The target was a single-strand DNA-binding protein from Nonomuraea.

Target sequence: MDHNDVQLTGKLSGAPEHREMPSGDTQTAWRLVVRRPQPRPRAVVDTIRCVTYDPDVTAFVEGLASGDRMEVSGAIRCRIYGPPHAKVWRYVVEVASATRAPVPAAEAVVTC

Starting nanobody, numbered sequentially along the chain: QVQLQESGGGLVQPGGSLRLSCAASGSIAELDLVGWYRQPPGKQREWVATITDEGIINYADSVKGRFAISRDNAKNTVYLQMNDLKPEDTAVYYCNAVKFGVESWGQGTQVTVSS

Predicted complex (target, then binder):
Amino acid sequence: MDHNDVQLTGKLSGAPEHREMPSGDTQTAWRLVVRRPQPRPRAVVDTIRCVTYDPDVTAFVEGLASGDRMEVSGAIRCRIYGPPHAKVWRYVVEVASATRAPVPAAEAVVTC
Amino acid sequence: QVQLQESGGGLVQPGGSLRLSCAASGSIAELDLVGWYRQPPGKQREWVATITDEGIINYADSVKGRFAISRDNAKNTVYLQMNDLKPEDTAVYYCNAVKFGVESWGQGTQVTVSS
Repeated sequence: MDHNDVQLTGKLSGAPEHREMPSGDTQTAWRLVVRRPQPRPRAVVDTIRCVTYDPDVTAFVEGLASGDRMEVSGAIRCRIYGPPHAKVWRYVVEVASATRAPVPAAEAVVTC
Repeated sequence: QVQLQESGGGLVQPGGSLRLSCAASGSIAELDLVGWYRQPPGKQREWVATITDEGIINYADSVKGRFAISRDNAKNTVYLQMNDLKPEDTAVYYCNAVKFGVESWGQGTQVTVSS
């Protein structure tokens, strides 16, 4: 059995978007901003595209505001678009579960 | 769903120019891929040009050097500048976009190159 397991913690960026798929399923999509650990004061982030087809995860993400923190578990999916000579590869995390994550202690001390 | 509306088609003489526009209902900066396809009379739809969210552009060999795809994120519009048009370029031209794995098509605009 091949292994594909992704866990991320980060901030919701913007509002989630919903789309009807040809299958009849509703896709919920959002951006998750994940900060890289850095030994210097300058922060580097990755903006990770997340999708879900699970109504419970959709309801959870809809309950968040931009900037709220969450933890997601799921799998990375590769999508390939375009004609044979100009393929475009895009990766998303398909989220199977999500929970609220706390604000990191370092950020909380700084705001005091 | 992204709504796409093409415009700018018409009748033009060989060697002439046209600029097609594709207006999107949402932000084109968030689209993974936007492009143009065409369907010549009695033939299958064929790829013409694509542009990615990162700005990478590709063209079909038959149009390379004559057509130019571009986008204006502020206007949510993708353009296809068509120069040195030939009778073989006669087709219905379709705008196509992909966002998070969902493909959308416009209704098409007719381009006819005829003397």

All structures and changes in binding were computed predictions, not laboratory measurements.

Following L33K/G101Y, predicted binding was reduced relative to the parent sequence, the best design at the time of each trial. L33 in CDR1 had packed against target Y81, to which G101 in CDR3 made a backbone hydrogen bond. The variant could not be placed reliably, but lysine may have been unwelcome on this arginine-rich surface.

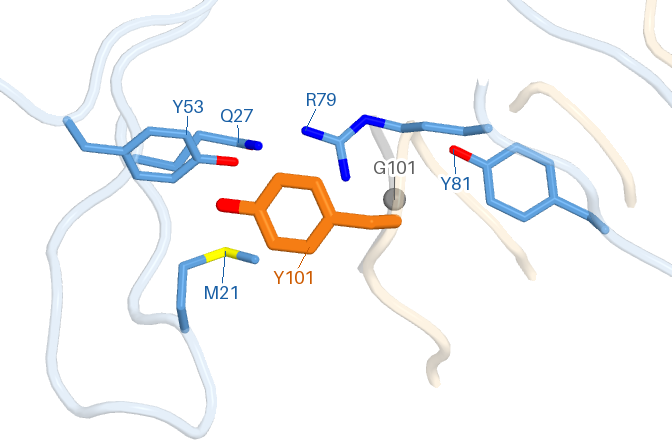
G101Y overlaid on the parent's pose near target R79 and Y81, with the old side chain gray, the new orange and target residues blue. Each close-up shows one of several predicted models, with close polar atoms joined by dashes; the description keeps to bonds found in a majority of the models.

With E54M/F100Y in place, predicted binding was about the same as for the parent sequence. E54 in CDR2 had only grazed target R90, whereas F100 in CDR3 lay against target R19, A29 and R49 and hydrogen-bonded through its backbone to Q27. Tyrosine preserved the aromatic ring, although the new pose was too uncertain to interpret.

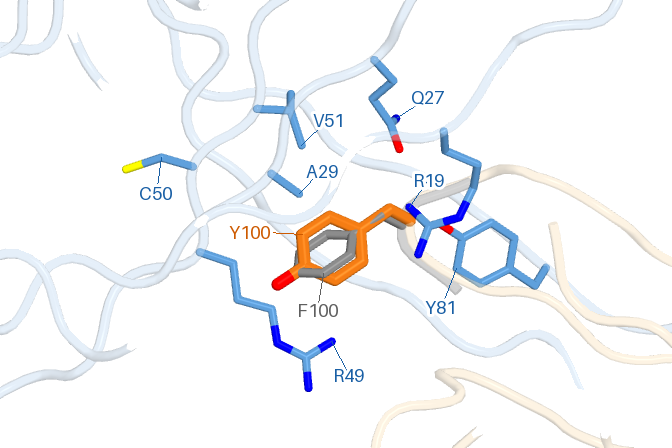
F100Y beside target R19, Q27, A29 and R49.

The D32W/V102I variant was predicted to bind less well than the parent sequence. D32 in CDR1 had formed a salt bridge with target R49 and packed against Y81 and R90, while V102 in CDR3 rested on target R19 and M21. No dependable pose emerged, but losing an acid among arginines was a plausible cost.

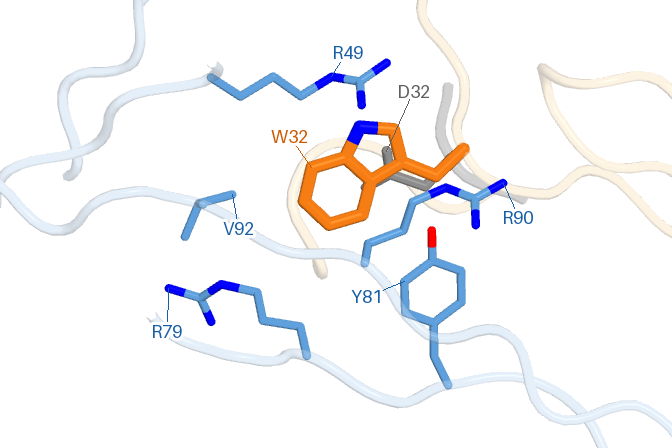
D32W near target R49, Y81 and R90.

Owing to D32F/T52G, the modelled complex weakened. An aromatic ring again replaced the salt-bridging aspartate, and glycine removed the CDR2 side chain that had touched target V88. Either loss could have mattered, and the variant's geometry remained unresolved.

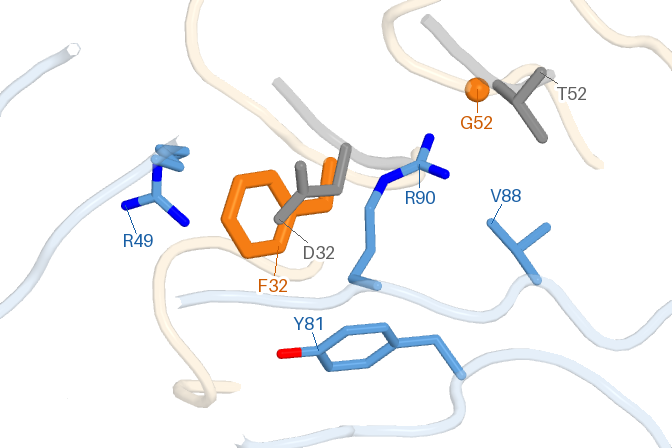
D32F/T52G with target R49, Y81, V88 and R90.

Following T52H/G101S, predicted binding was reduced. Histidine brought a larger polar group to the position facing target V88, and serine restricted the glycine backbone that had bonded to target Y81. Without a trustworthy pose, the cause was unclear.

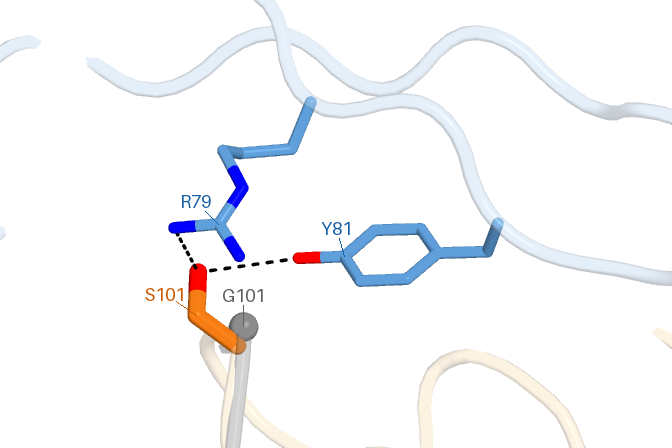
G101S beside target R79 and Y81.

With N58Y/F100V in place, computed binding was weaker than for the parent sequence. N58 in CDR2 had packed against target A86. Tyrosine may have been too bulky there, or valine too short to reach the surface around target R49 that F100 had covered, but no well-defined complex was available to distinguish these possibilities.

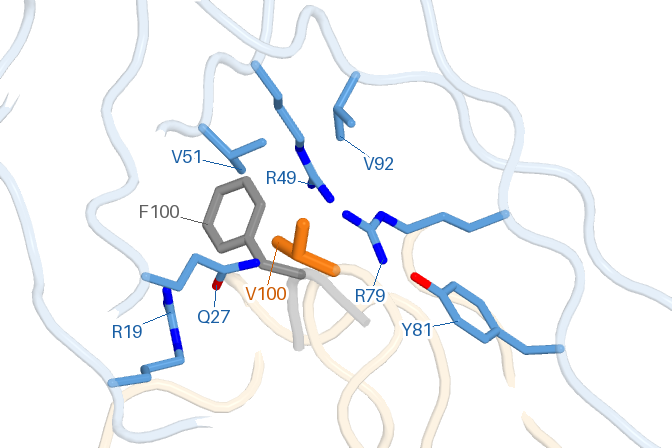
F100V overlaid on the parent's pose near target R19, Q27, R49 and V51.

The D53I/N58H variant was judged a poorer binder than the parent sequence in the predictions. D53 in CDR2 had formed salt bridges with target R49 and R90, which isoleucine could not supply, and histidine introduced a ring at the contact with target A86. The pose was uncertain, although the lost charge offered a reasonable explanation.

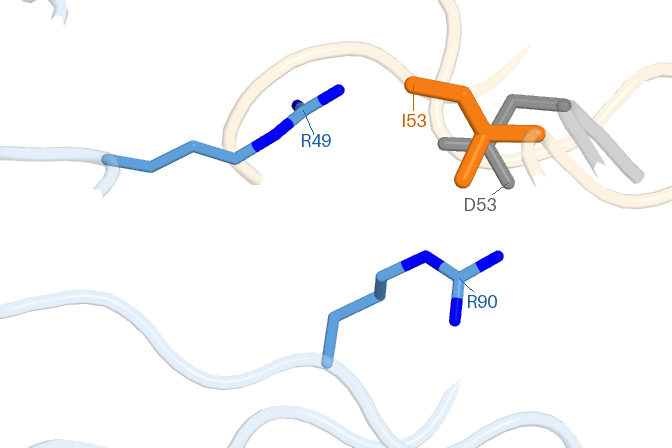
D53I beside target R49 and R90.

Owing to L33F/N58S, the predicted complex weakened. A rigid ring replaced the leucine lying against target Y81, and a shorter polar side chain replaced the asparagine against target A86. Poorer packing at either site was conceivable, but the variant could not be positioned with confidence.

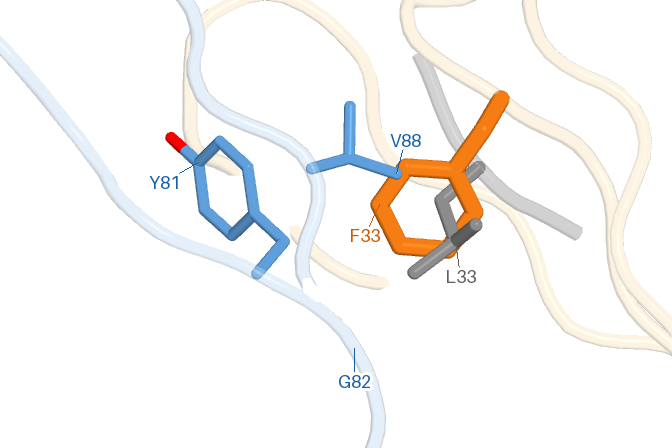
L33F near target Y81, G82 and V88.

Following V98I/G101F, predicted binding was enhanced, and this variant became the parent sequence. I98 in CDR3 kept the packing against target Y81. F101 lay across target R77, C78, R79, R90, Y91 and V92, and its backbone hydrogen bond went to R79 instead of Y81. The ring probably filled strand surface that glycine had left uncovered, although I98 may also have contributed. The similar tyrosine had been tested only alongside L33K, which could have masked a benefit. Elsewhere, binder E30 and D32 gained backbone hydrogen bonds to target R31 and R90, respectively, and D32 lost its packing against Y81.

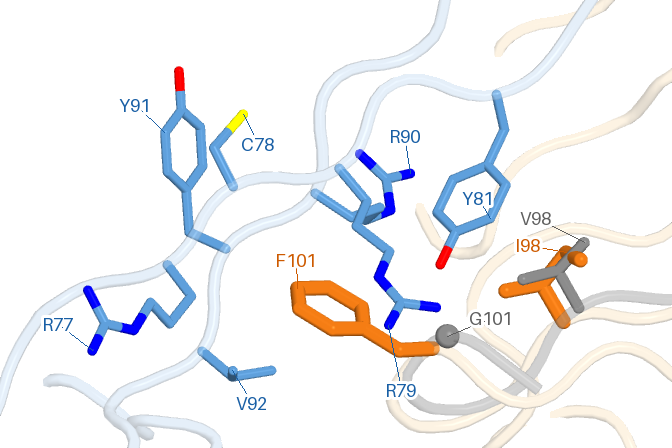
V98I/G101F with target R77, C78, R79, Y81, R90, Y91 and V92.

With N58L/K99L in place, predicted binding was much stronger than for the parent sequence, and both changes were carried forward. L58 retained the contact with target A86, now through a nonpolar side chain. K99 in CDR3 had formed a salt bridge with target E17 but also held its positive charge close to R19. L99 gave up the bridge and still packed against R19. Relief of repulsion may therefore have outweighed the lost ion pair, although the two leucines were not assessed separately. Binder L33 also gained packing against target R90, while D32 lost its packing and backbone bond there.

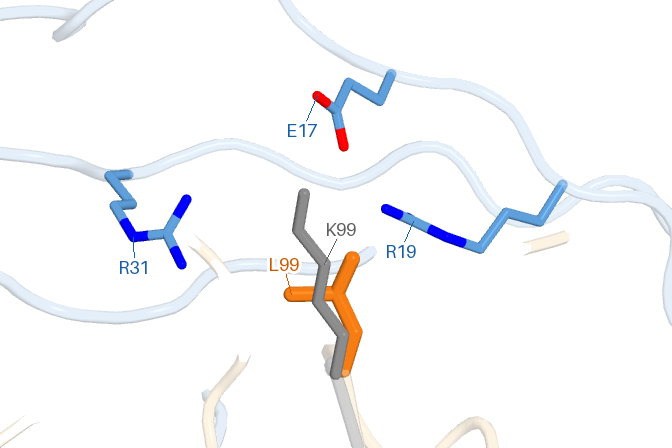
K99L near target E17, R19 and R31.

The L33F/F101L variant was predicted to bind far less well than the parent sequence, and no credible pose was obtained. L33 had by then packed against target Y81, V88 and R90, where phenylalanine may have been too large. Leucine at 101 may also have failed to cover the broad patch around target R79 and V92. Since L33F had appeared in an earlier weakened variant, the decline could not be assigned to F101L alone.

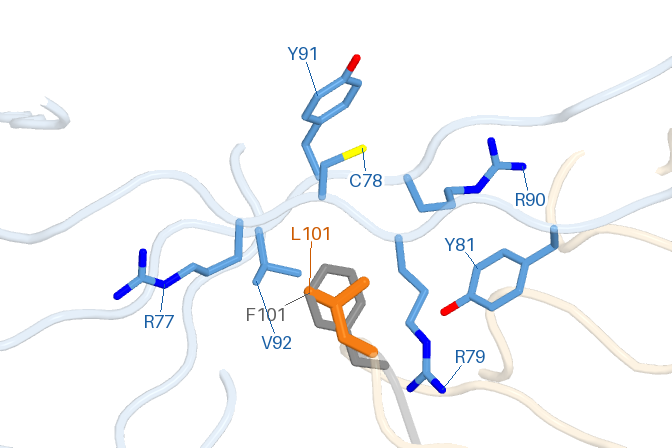
F101L among target R77, C78, R79, R90, Y91 and V92.

With S27D, the modelled complex remained about as stable as before, and the parent sequence was kept. Neither serine nor aspartate at this CDR1 position made a persistent contact with the target. The added negative charge presumably had no arginine within reach.

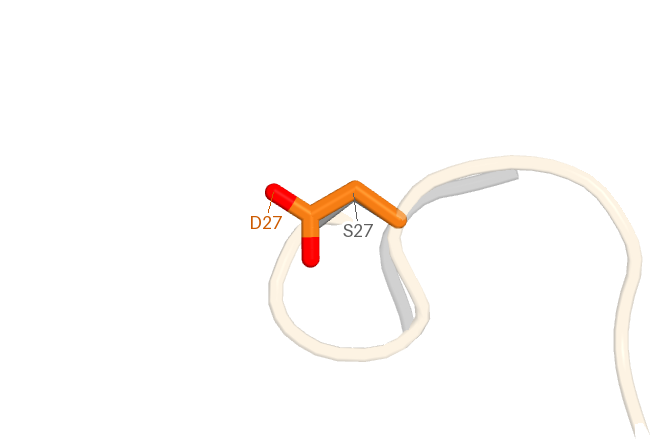
S27D, with no target residue close enough to be drawn.

Following I98V/F101G, predicted binding was greatly reduced. This trial restored both starting residues, shortening the side chain against target Y81 and removing the ring spread over target R77 to R79 and R90 to V92. Although the resulting pose was unreliable, the decline indicated that the I98/F101 pair still mattered with L58 and L99 present.

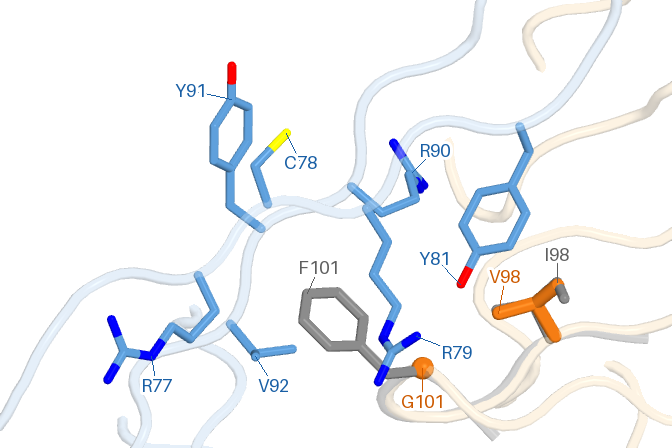
I98V/F101G with target R77, R79, Y81, R90 and V92.

With L58A/F100R in place, computed binding was far weaker than for the parent sequence. F100 had packed against target A29, W30, R31, R49, C50 and V51, so arginine probably brought a positive charge into a partly nonpolar site already bordered by arginines. Alanine also offered less surface to target A86. Neither explanation could be checked, because the variant had no settled pose.

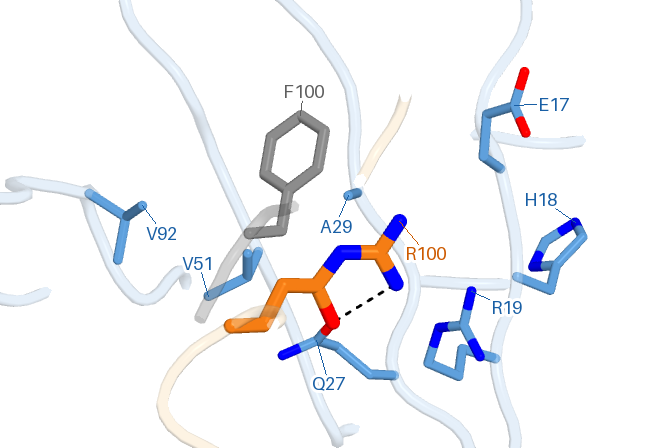
F100R near target R19, Q27, A29 and V51.

The E30D/L58G variant was judged to have poorer predicted binding than the parent sequence. E30 in CDR1 had engaged target R31 through packing, a salt bridge and a backbone hydrogen bond, and the shorter aspartate kept only the backbone bond. G58 lost the contact with target A86. Packing against target V88 also passed from binder L33 to T52. Either shortened side chain could have accounted for the decline.

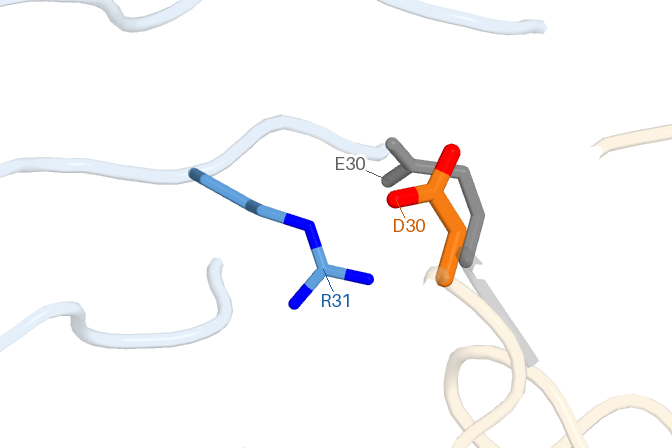
E30D beside target R31.

Owing to F100L, the predicted complex strengthened, and the change was retained. L100 kept the backbone hydrogen bond to target Q27 and packed against R49 and V51, a smaller footprint than that of phenylalanine. Binder D32 gained packing and a salt bridge with target R90 while losing its packing against R49, and T52 regained target V88. Binder E30 lost its salt bridge and backbone bond to target R31. Leucine may have allowed the loops to settle more favorably, but the contacts alone did not explain the gain.

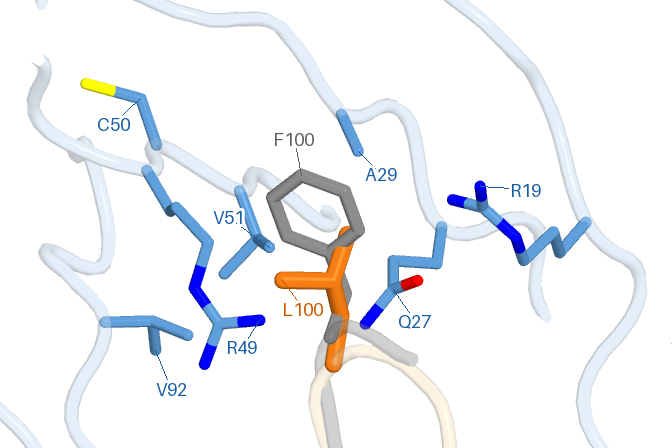
F100L near target Q27, A29, R49 and V51.

The best design overall carried N58L/V98I/K99L/F100L/G101F. It was predicted to bind far better than the starting nanobody, with moderate confidence in the modelled interface.

Final sequence: QVQLQESGGGLVQPGGSLRLSCAASGSIAELDLVGWYRQPPGKQREWVATITDEGIILYADSVKGRFAISRDNAKNTVYLQMNDLKPEDTAVYYCNAILLFVESWGQGTQVTVSS

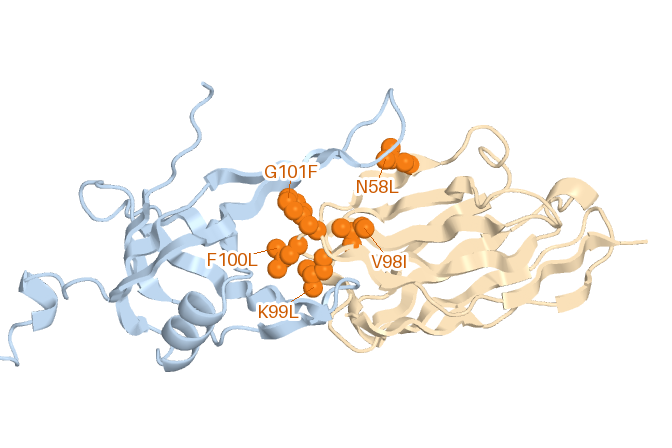
The final complex, with the target pale blue, the binder pale orange and side chains that differ from the start shown as orange spheres.

Taken together, the predictions favored a nonpolar CDR3 laid across the target's arginine-rich strands. This comprised I98 against target Y81, an uncharged L99 against R19, L100 against R49 and V51, F101 across the patch around R79 and V92, and V102 against M21. Around it, the favored design kept acids at binder positions 32, 53 and 54, all paired with target R90, and D32 also with R49. Medium-sized side chains completed the interface, with L33 on target Y81, T52 on V88 and L58 on A86, alongside framework W47 on P83.

The predictions disfavored variants with positive charge at binder positions 33, 99 or 100, hydrophobic replacements for D32 or D53, phenylalanine at 33, very small residues at 58, or loss of the ring at 101. Most of these preferences were inferred from paired changes, and only the advantage of leucine over phenylalanine at 100 was predicted in isolation.